# Fitting a minibinder to taurine dioxygenase

How can a small helical protein cover exposed aromatic rings without stranding the charged groups beside them? This site on taurine dioxygenase from Alphaproteobacteria poses that problem, since it consists mostly of loops that mix phenylalanines with arginines and aspartates. Every structure here, and every gain, loss or lack of change, is computed rather than measured.

Target sequence: MDIRPLTGGVGAEIIGADIRDGSLFDAIHTAFAQHSVIVLRAQDVGPDEHLAFAQRFGAININRFFRPVDGHPEIAMVLKEKDQKEAIGEGWHTDHSYDQIPAMGSILHALETPPFGGDTLFVSMGAAYEALSPTMRSFLDGLWAVHSSRHVFGTSTQDSEAAQSGRLSNAQAATQDARHPVIIKHPLSGRRGIYVNPVFTTHIEGLSADESAAILAMLYDHCQQPEFQCRIRWQTGDMTIWDNRATWHKAVNDYHGFRRLMHRVTVEGVALSAE

Starting binder, 94 residues: MSTPEKILEVLEKIIDVFEGIDEETAQELRKDMSDMAHVMKFEEADADVKEMLEKLKEYLEELGEIIDEENAEEYYELVKEILNLLKKYIEEKQ

The two are predicted to dock like this:
């Protein structure tokens, strides 16, 4: 087994590892903790082996609205047919920050890849944190941010028929929002990292709206610098694991006219803390 | 408002109905709202949206078995509305 860093700061490629060999798991898990995203090349395995490997990381998170692989409700089918419109997924994000207990990450098996394109980009939130000035790190330490899934399609409707009718009068108790530290201590590696993202983070608590927007804008500009990035160029048989607590990711939607098929398993996480 | 925004708005009204009846159901629907938002934002293949419609339909039919008489008319009108919006959303993707 050969573990090759993709960059000086984030991402690793693993050559000559078979996920069915349980004796390799501790080394794979250590590489995951160190590199935040790892790609195990050439996995000629089926759904049973994919699921068994994922279960070594933790309990499986299921989004029941994903299309499952037949006979495997734990595995989501991610399929783009060659004549479908491009995915509309936009911008840098981390999955599940709107949950009280965000999922650890996802494990994707590439079954069909385009001859080019369809790459996934990642940012190291640990590297981004370490590149902040000590004063900025100290300022952010102890702050909390709010994350929400319901606001991803634009402004909430203030004139909605439900609000006008009064049926949403107890919205305080029905909130989908989750609170997490702006700076987390990673539960696996112990590395500190920035935990906000442009898609799901609504604001930093305790700041005015203008202050919060300015701080978040600065962080978003800072975190997406090329020095903190890596790129996964998918090959058929790739099994990629990424860490939602340690990265942002972004899909590159540049493979018009080609079929792309992935199997996805998402693993539950733990509550996040600053310590 | 976009069709996804309308879908989430109607689902929020359905959640409100269950907050007065069964808190456990309301919490499950809040998780469903987040999962649906994720599908509509990032996993918008036609097949994914059709799968979402079928699964939501099945769940809302199950919830119809536990809805009380006081809320039944409101509930079924909200179900009709959200299913029509999902069908409209599928048409928009074609």
């Amino acid at each position: 087994m050969d573990i090759r860093p993709l960059t000086g700061g984030v991402g690793a490629e693993i050559i000559g590892a078979d996920i069915r060999d349980g004796s390799l798991f501790d080394a794979i898990h250590t590489a995951f903790a160190q590199h935040s995203v790892i790609v195990l090349r050439a996995q000629d395995v089926g759904p049973d082996e994919h699921l068994a490997f994922a279960q070594r990381f933790g309990a499986i998170n299921i989004n029941r609205f994903f299309r499952p692989v037949d006979g495997h409700p734990e595995i989501a089918m991610v399929l783009k047919e060659k004549d479908q419109k491009e995915a509309i997924g936009e911008g840098w994000h981390t999955d599940h920050s709107y949950d009280q207990i965000p999922a650890m990450g996802s494990i994707l098996h590439a079954l069909e890849t385009p001859p080019f394109g369809g790459d996934t980009l990642f940012v190291s939130m640990g590297a981004a944190y370490e590149a902040l000035s000590p004063t900025m790190r100290s300022f952010l330490d102890g702050l909390w941010a709010v994350h929400s899934s319901r606001h991803v399609f634009g402004t909430s409707t203030q004139d909605s028929e439900a609000a006008q009718s009064g049926r949403l009068s107890n919205a305080q108790a029905a909130t989908q929002d989750a609170r997490h530290p702006v700076i987390i201590k990673h539960p696996l590696s112990g590395r500190r990292g920035i935990y906000v993202n442009p898609v799901f983070t609504t604001h930093i608590e305790g700041l005015s709206a203008d202050e919060s927007a300015a701080i978040l804008a600065m962080l978003y500009d800072h975190c997406q610098q090329p020095e903190f990035q890596c790129r996964i160029r998918w090959q058929t048989g790739d099994m990629t694991i990424w860490d939602n607590r340690a990265t942002w990711h972004k899909a590159v939607n540049d493979y018009h006219g080609f079929r792309r098929l992935m199997h996805r398993v998402t693993v539950e996480g733990v509550a996040l803390s600053a310590e | 408002m976009s069709t996804p925004e309308k879908i989430l708005e109607v689902l929020e009204k359905i959640i409100d109905v269950f907050e007065g009846i069964d808190e456990e159901t309301a919490q499950e629907l809040r998780k469903d709202m987040s999962d649906m938002a994720h599908v509509m934002k990032f996993e918008e293949a036609d097949a994914d949206v059709k799968e979402m419609l079928e699964k939501l339909k099945e769940y809302l039919e199950e919830l119809g078995e536990i809805i009380d008489e006081e809320n039944a008319e409101e509930y079924y009108e909200l179900v009709k509305e959200i299913l029509n919006l999902l069908k409209k959303y599928i048409e928009e993707k074609q």

Each variant is built from and compared with the current lead, the best design so far, beginning with the starting binder. All substitutions are in the binder.

## 1. E19Y + E92K

Neither E19 in helix 1 nor E92 in helix 4 touches the target consistently. Does E19Y + E92K strengthen or weaken the complex?

Result: It weakens the predicted complex greatly, and no reliable binding arrangement emerges. The contacts do not explain this loss.

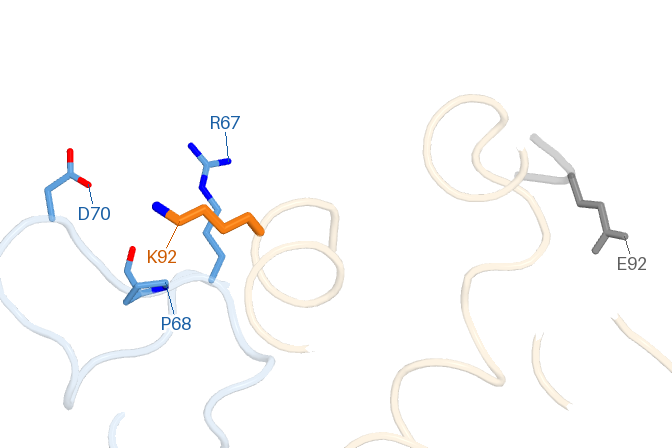
Binder E92K with target R67, P68 and D70, showing the old side chain in gray, the new in orange and target residues in blue. These views use one predicted model apiece and draw its polar contacts as dashes; the text counts only contacts that most of the models share.

## 2. R30K + L56F + Y59F

R30 in helix 2 lies against target Q176 and hydrogen-bonds to it through the binder backbone. In helix 3, L56 grazes target F65 and Y59 rests on target R64. Would R30K + L56F + Y59F tighten or loosen the grip?

Result: Loosen it sharply, the prediction suggests, leaving the binder's placement uncertain. These substitutions look conservative, but a ring at position 56 may crowd its neighbours.

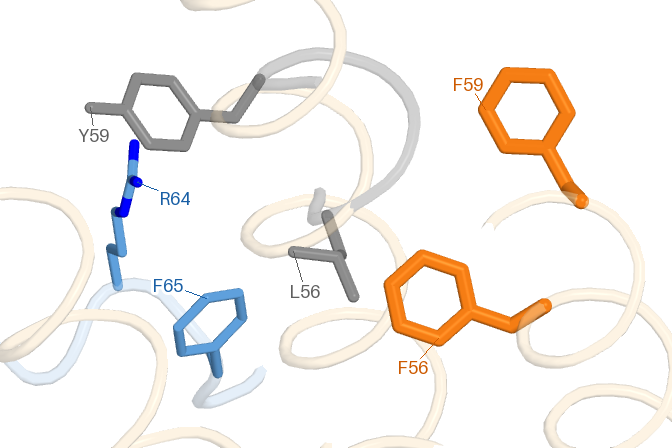
Binder Y59F and L56F with target R64 and F65.

## 3. K55M + E74Q

K55 in helix 3 touches target F65 and hydrogen-bonds to the backbone of target R64. E74 in helix 4 has no lasting contact. Is the K55M + E74Q variant a weaker or stronger partner?

Result: Much weaker, as modelled, with no dependable placement. Methionine's side chain cannot donate lysine's hydrogen bond, which may contribute.

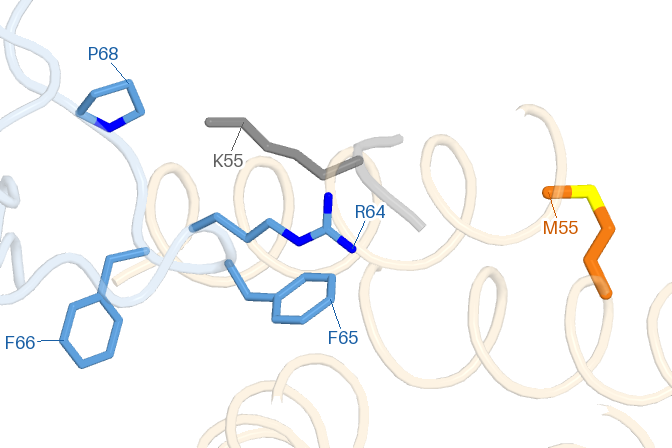
Binder K55M with target R64, F65, F66 and P68.

## 4. A37S + H38F

In helix 2, A37 meets target S149, while H38 sits against target F66 and D95 and hydrogen-bonds to target Y98. Does A37S + H38F enhance binding?

Result: No, predicted binding is about the same. The binder docks differently, and neither new residue keeps a steady contact, so the tie does not show that phenylalanine suits histidine's original site. The starting binder remains the current lead.

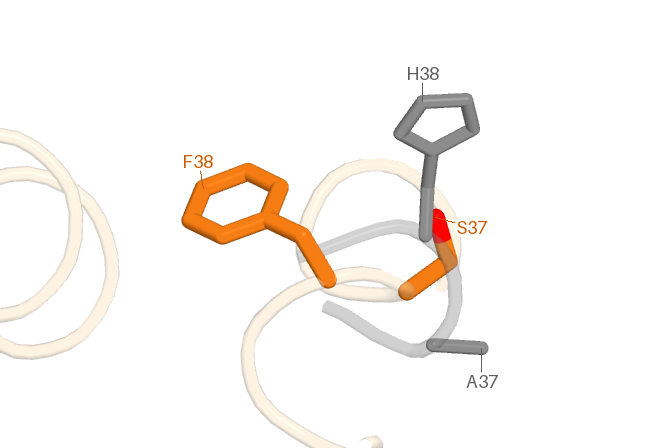
Binder H38F and A37S, with no target residue near enough to draw.

## 5. D46N + K50E + E74Y

Loop residue D46 only brushes target Q84, while K50 in helix 3 and E74 in helix 4 lack regular partners on the target. Would one anticipate D46N + K50E + E74Y binding less well than the current lead?

Result: No; far better binding is predicted, and this variant becomes the current lead. N46 nestles against target M77, V78 and L79. It hydrogen-bonds to target R67, including backbone to backbone, and to the backbone of target L79. Elsewhere, binder D48 and E51 gain contact with target F65 and R64 respectively, while binder M33 leaves target Q176.

A neutral amide is easier to bury than a carboxylate and can donate hydrogen bonds, which plausibly helps. E50 and Y74 make no steady contact, but may contribute indirectly.

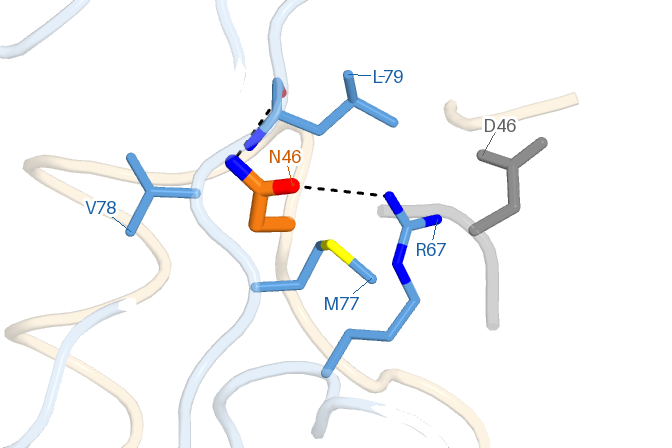
Binder D46N with target R67, M77, V78 and L79.

## 6. E12S + A37W + D48F

E12 in helix 1 forms a salt bridge with target R150, and A37 skims target S149, V152 and F153. Loop residue D48 leans on target F65, their backbones hydrogen-bonded. Does E12S + A37W + D48F strengthen or weaken the complex?

Result: It is predicted to weaken it severely, and the docking is unresolved. Serine cannot keep the salt bridge, and the added rings may not fit.

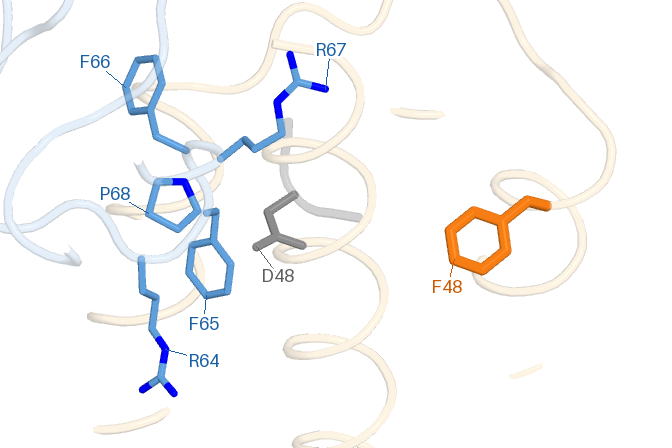
Binder D48F with target R64, F65, F66, R67 and P68.

## 7. V39N + F42S

In helix 2, V39 presses against target F65 and F66, and F42 against target H93, V199 and F200. Would V39N + F42S tighten or loosen the grip?

Result: Loosen it greatly in the model, which offers no trustworthy placement. Small polar side chains probably cover these largely hydrophobic patches poorly.

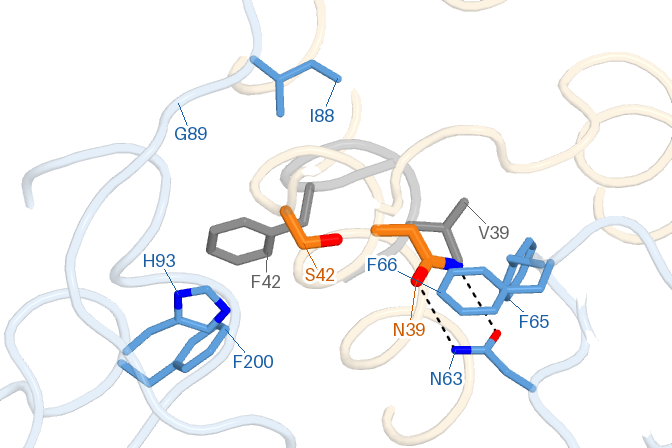
Binder F42S and V39N with target residues including F65, F66, H93 and F200.

## 8. S2F + E12Y + K55Y

S2, in the opening loop, grazes target F153, and E12 pairs with target R150. K55 touches target F65 and the similarly charged R64. Is the S2F + E12Y + K55Y variant a weaker or stronger partner?

Result: Far weaker, it appears from the prediction, and the binder shifts. F2 finds no steady partner, Y12 touches target R150 and hydrogen-bonds to target S149, and Y55 stays against target R64 and F65. Losing the salt bridge may outweigh any relief of charge repulsion.

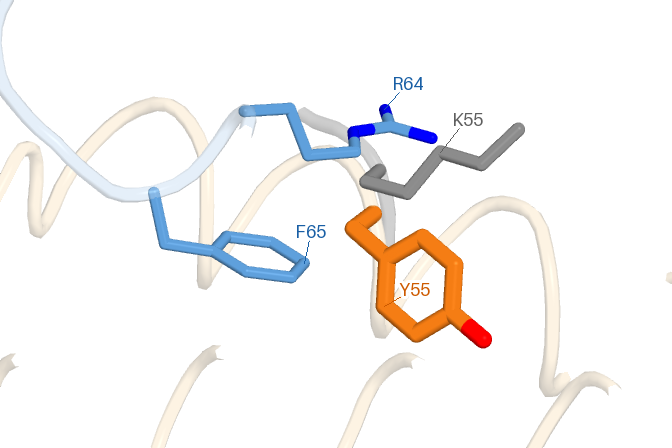
Binder K55Y with target R64 and F65.

## 9. H38L + E43L + D48E

H38 touches target D95 and hydrogen-bonds to target Y98. In the following loop, E43 meets target F66 and D48 holds target F65. Does H38L + E43L + D48E enhance binding?

Result: No, it greatly reduces predicted binding, and the complex is poorly defined. Leucines may leave polar target groups unsatisfied, while the longer glutamate could disturb the loop.

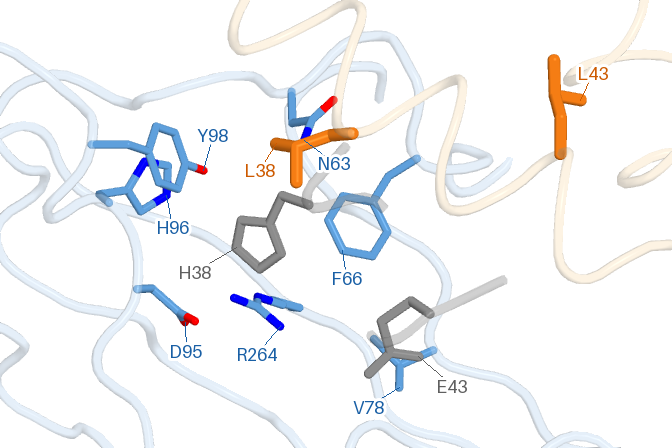
Binder H38L and E43L with target residues including F66, D95, Y98 and R264.

## 10. L8I + E19G

In helix 1, L8 rests on target F153, while E19 has no persistent contact. Would one anticipate L8I + E19G binding less well than the current lead?

Result: No; better binding is expected, and both substitutions pass into the current lead. I8 touches target R150 as well as F153, and G19 lightly brushes target Q172 and A174. Isoleucine's branching may fit better, or glycine may allow a closer approach; the variant cannot separate these effects.

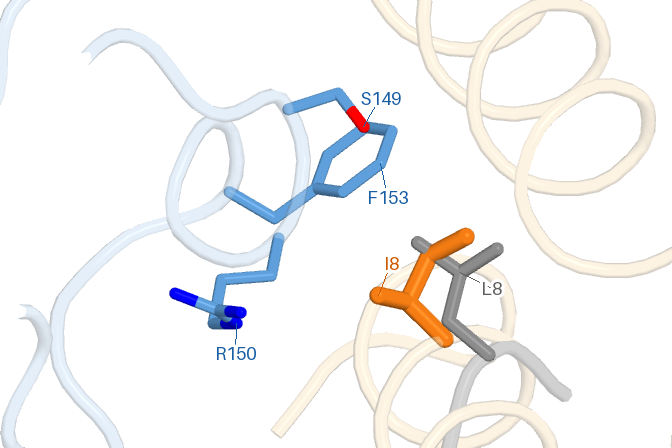
Binder L8I with target S149, R150 and F153.

## 11. P4E + S34V + K41V

P4 in helix 1 sits on target F153. In helix 2, S34 touches target Y98 and hydrogen-bonds to target S149, while K41 lies along target V152 and F153, hydrogen-bonding to the former's backbone. Does P4E + S34V + K41V strengthen or weaken the complex?

Result: It weakens the modelled complex drastically, with no clear docking. Valine side chains cannot make either hydrogen bond, and glutamate probably suits the aromatic surface less than proline does.

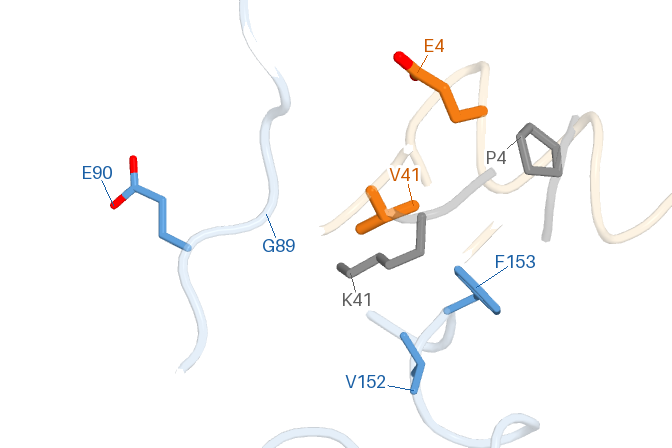
Binder K41V and P4E with target G89, E90, V152 and F153.

## 12. G19A + V39R + F42Q

G19 skims target Q172 and A174, V39 covers target F65 and F66, and F42 fits against target G89, H93, V199 and F200. Would G19A + V39R + F42Q tighten or loosen the grip?

Result: Loosen it a great deal, by computation, leaving the new contacts uncertain. As in variant 7, polar groups at hydrophobic positions are a likely cause.

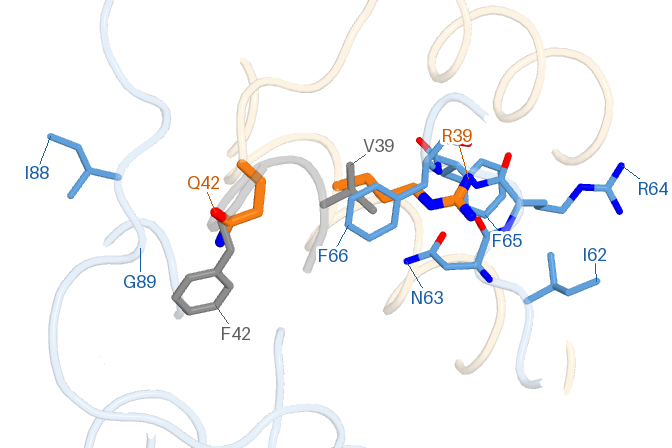
Binder F42Q and V39R with target residues including F65, F66, I88 and G89.

## 13. E9L + A37P + D48H

E9 in helix 1 has no stable contact, A37 lightly touches target S149, V152 and F153, and D48 pairs backbones with target F65. Is the E9L + A37P + D48H variant a weaker or stronger partner?

Result: Much weaker, according to a prediction that cannot place it reliably. Proline may distort helix 2, and the loop's shape may depend on aspartate even though its bond to the target uses the backbone.

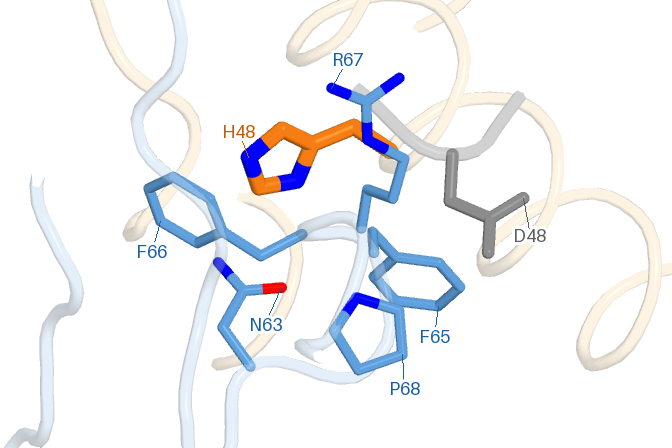
Binder D48H with target N63, F65, F66, R67 and P68.

## 14. G19T + F42R + A47Y

G19 grazes target Q172 and A174, F42 occupies the patch around target F200, and loop residue A47 just reaches target F65. Does G19T + F42R + A47Y enhance binding?

Result: No, computed binding falls steeply, and no convincing arrangement emerges. Burying arginine's charge is probably costly, and the other substitutions add bulk that may not fit.

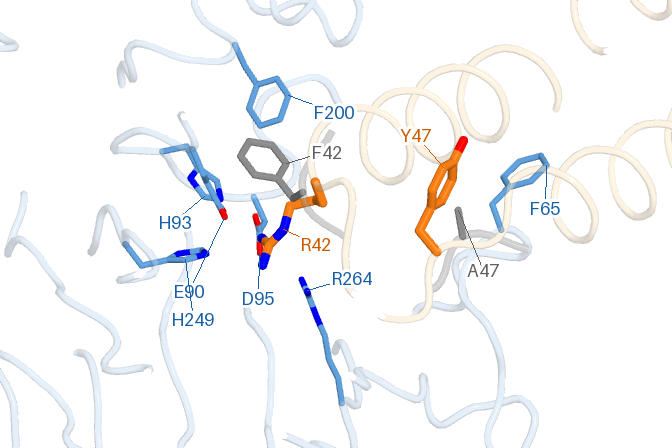
Binder F42R and A47Y with target residues including F65, H93, F200 and R264.

## 15. K41D + E51D

K41 touches target F153 and hydrogen-bonds to the backbone of target V152. E51 in helix 3 rests on target R64 and F65, forming a salt bridge with the arginine. Would one anticipate K41D + E51D binding less well than the current lead?

Result: Yes, much weaker binding is predicted. D41 keeps only a packing contact with target V152, and D51 scarcely reaches target R67. The binder shifts: its I7 meets target F153, and its L11 and E12 meet target A174, but its E5, E12 and K31 stop packing against target F153, R150 and D99 respectively. Aspartate is probably too short for either role, and it cannot replace lysine as a donor.

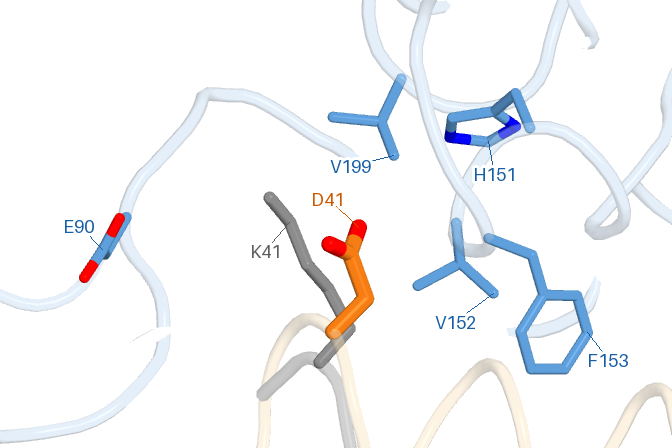
Binder K41D with target E90, H151, V152, F153 and V199.

## What this target wants

The best design is variant 10, carrying L8I + E19G + D46N + K50E + E74Y. It has a confidently modelled interface and is predicted to bind far better than the starting binder.

Final sequence: MSTPEKIIEVLEKIIDVFGGIDEETAQELRKDMSDMAHVMKFEEANADVEEMLEKLKEYLEELGEIIDEENAEYYYELVKEILNLLKKYIEEKQ

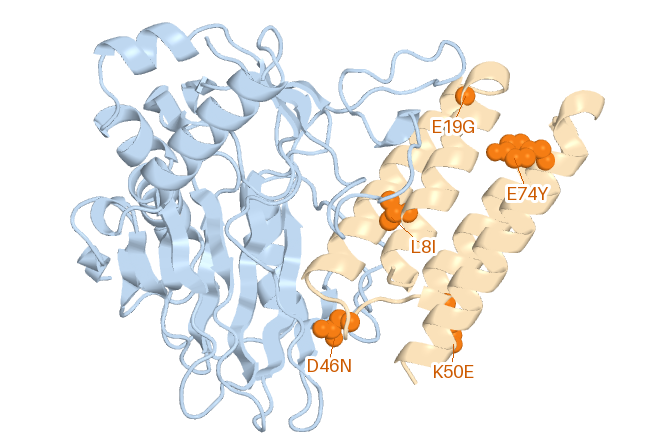
The final complex, with the target pale blue, the binder pale orange and side chains that differ from the start as orange spheres.

Every variant combines substitutions, so preferences at single positions are inferences. The predictions favor hydrophobic binder residues on the aromatic patches: V39 on target F65 and F66, F42 on target H93, V199 and F200, and P4 and I8 on target F153.

Around these, they favor hydrogen bonding from binder S34, H38 and K41, a neutral amide at position 46 beside target R67 and L79, and aspartate at 48. Binder E12, K31, E43 and E51 supply complementary charges to target R150, D99, R264 and R64 respectively.

The predictions disfavor variants that put polar residues at binder positions 39 and 42, shorten K41 or E51, replace E12, D48 or K55, or place tryptophan or proline at 37.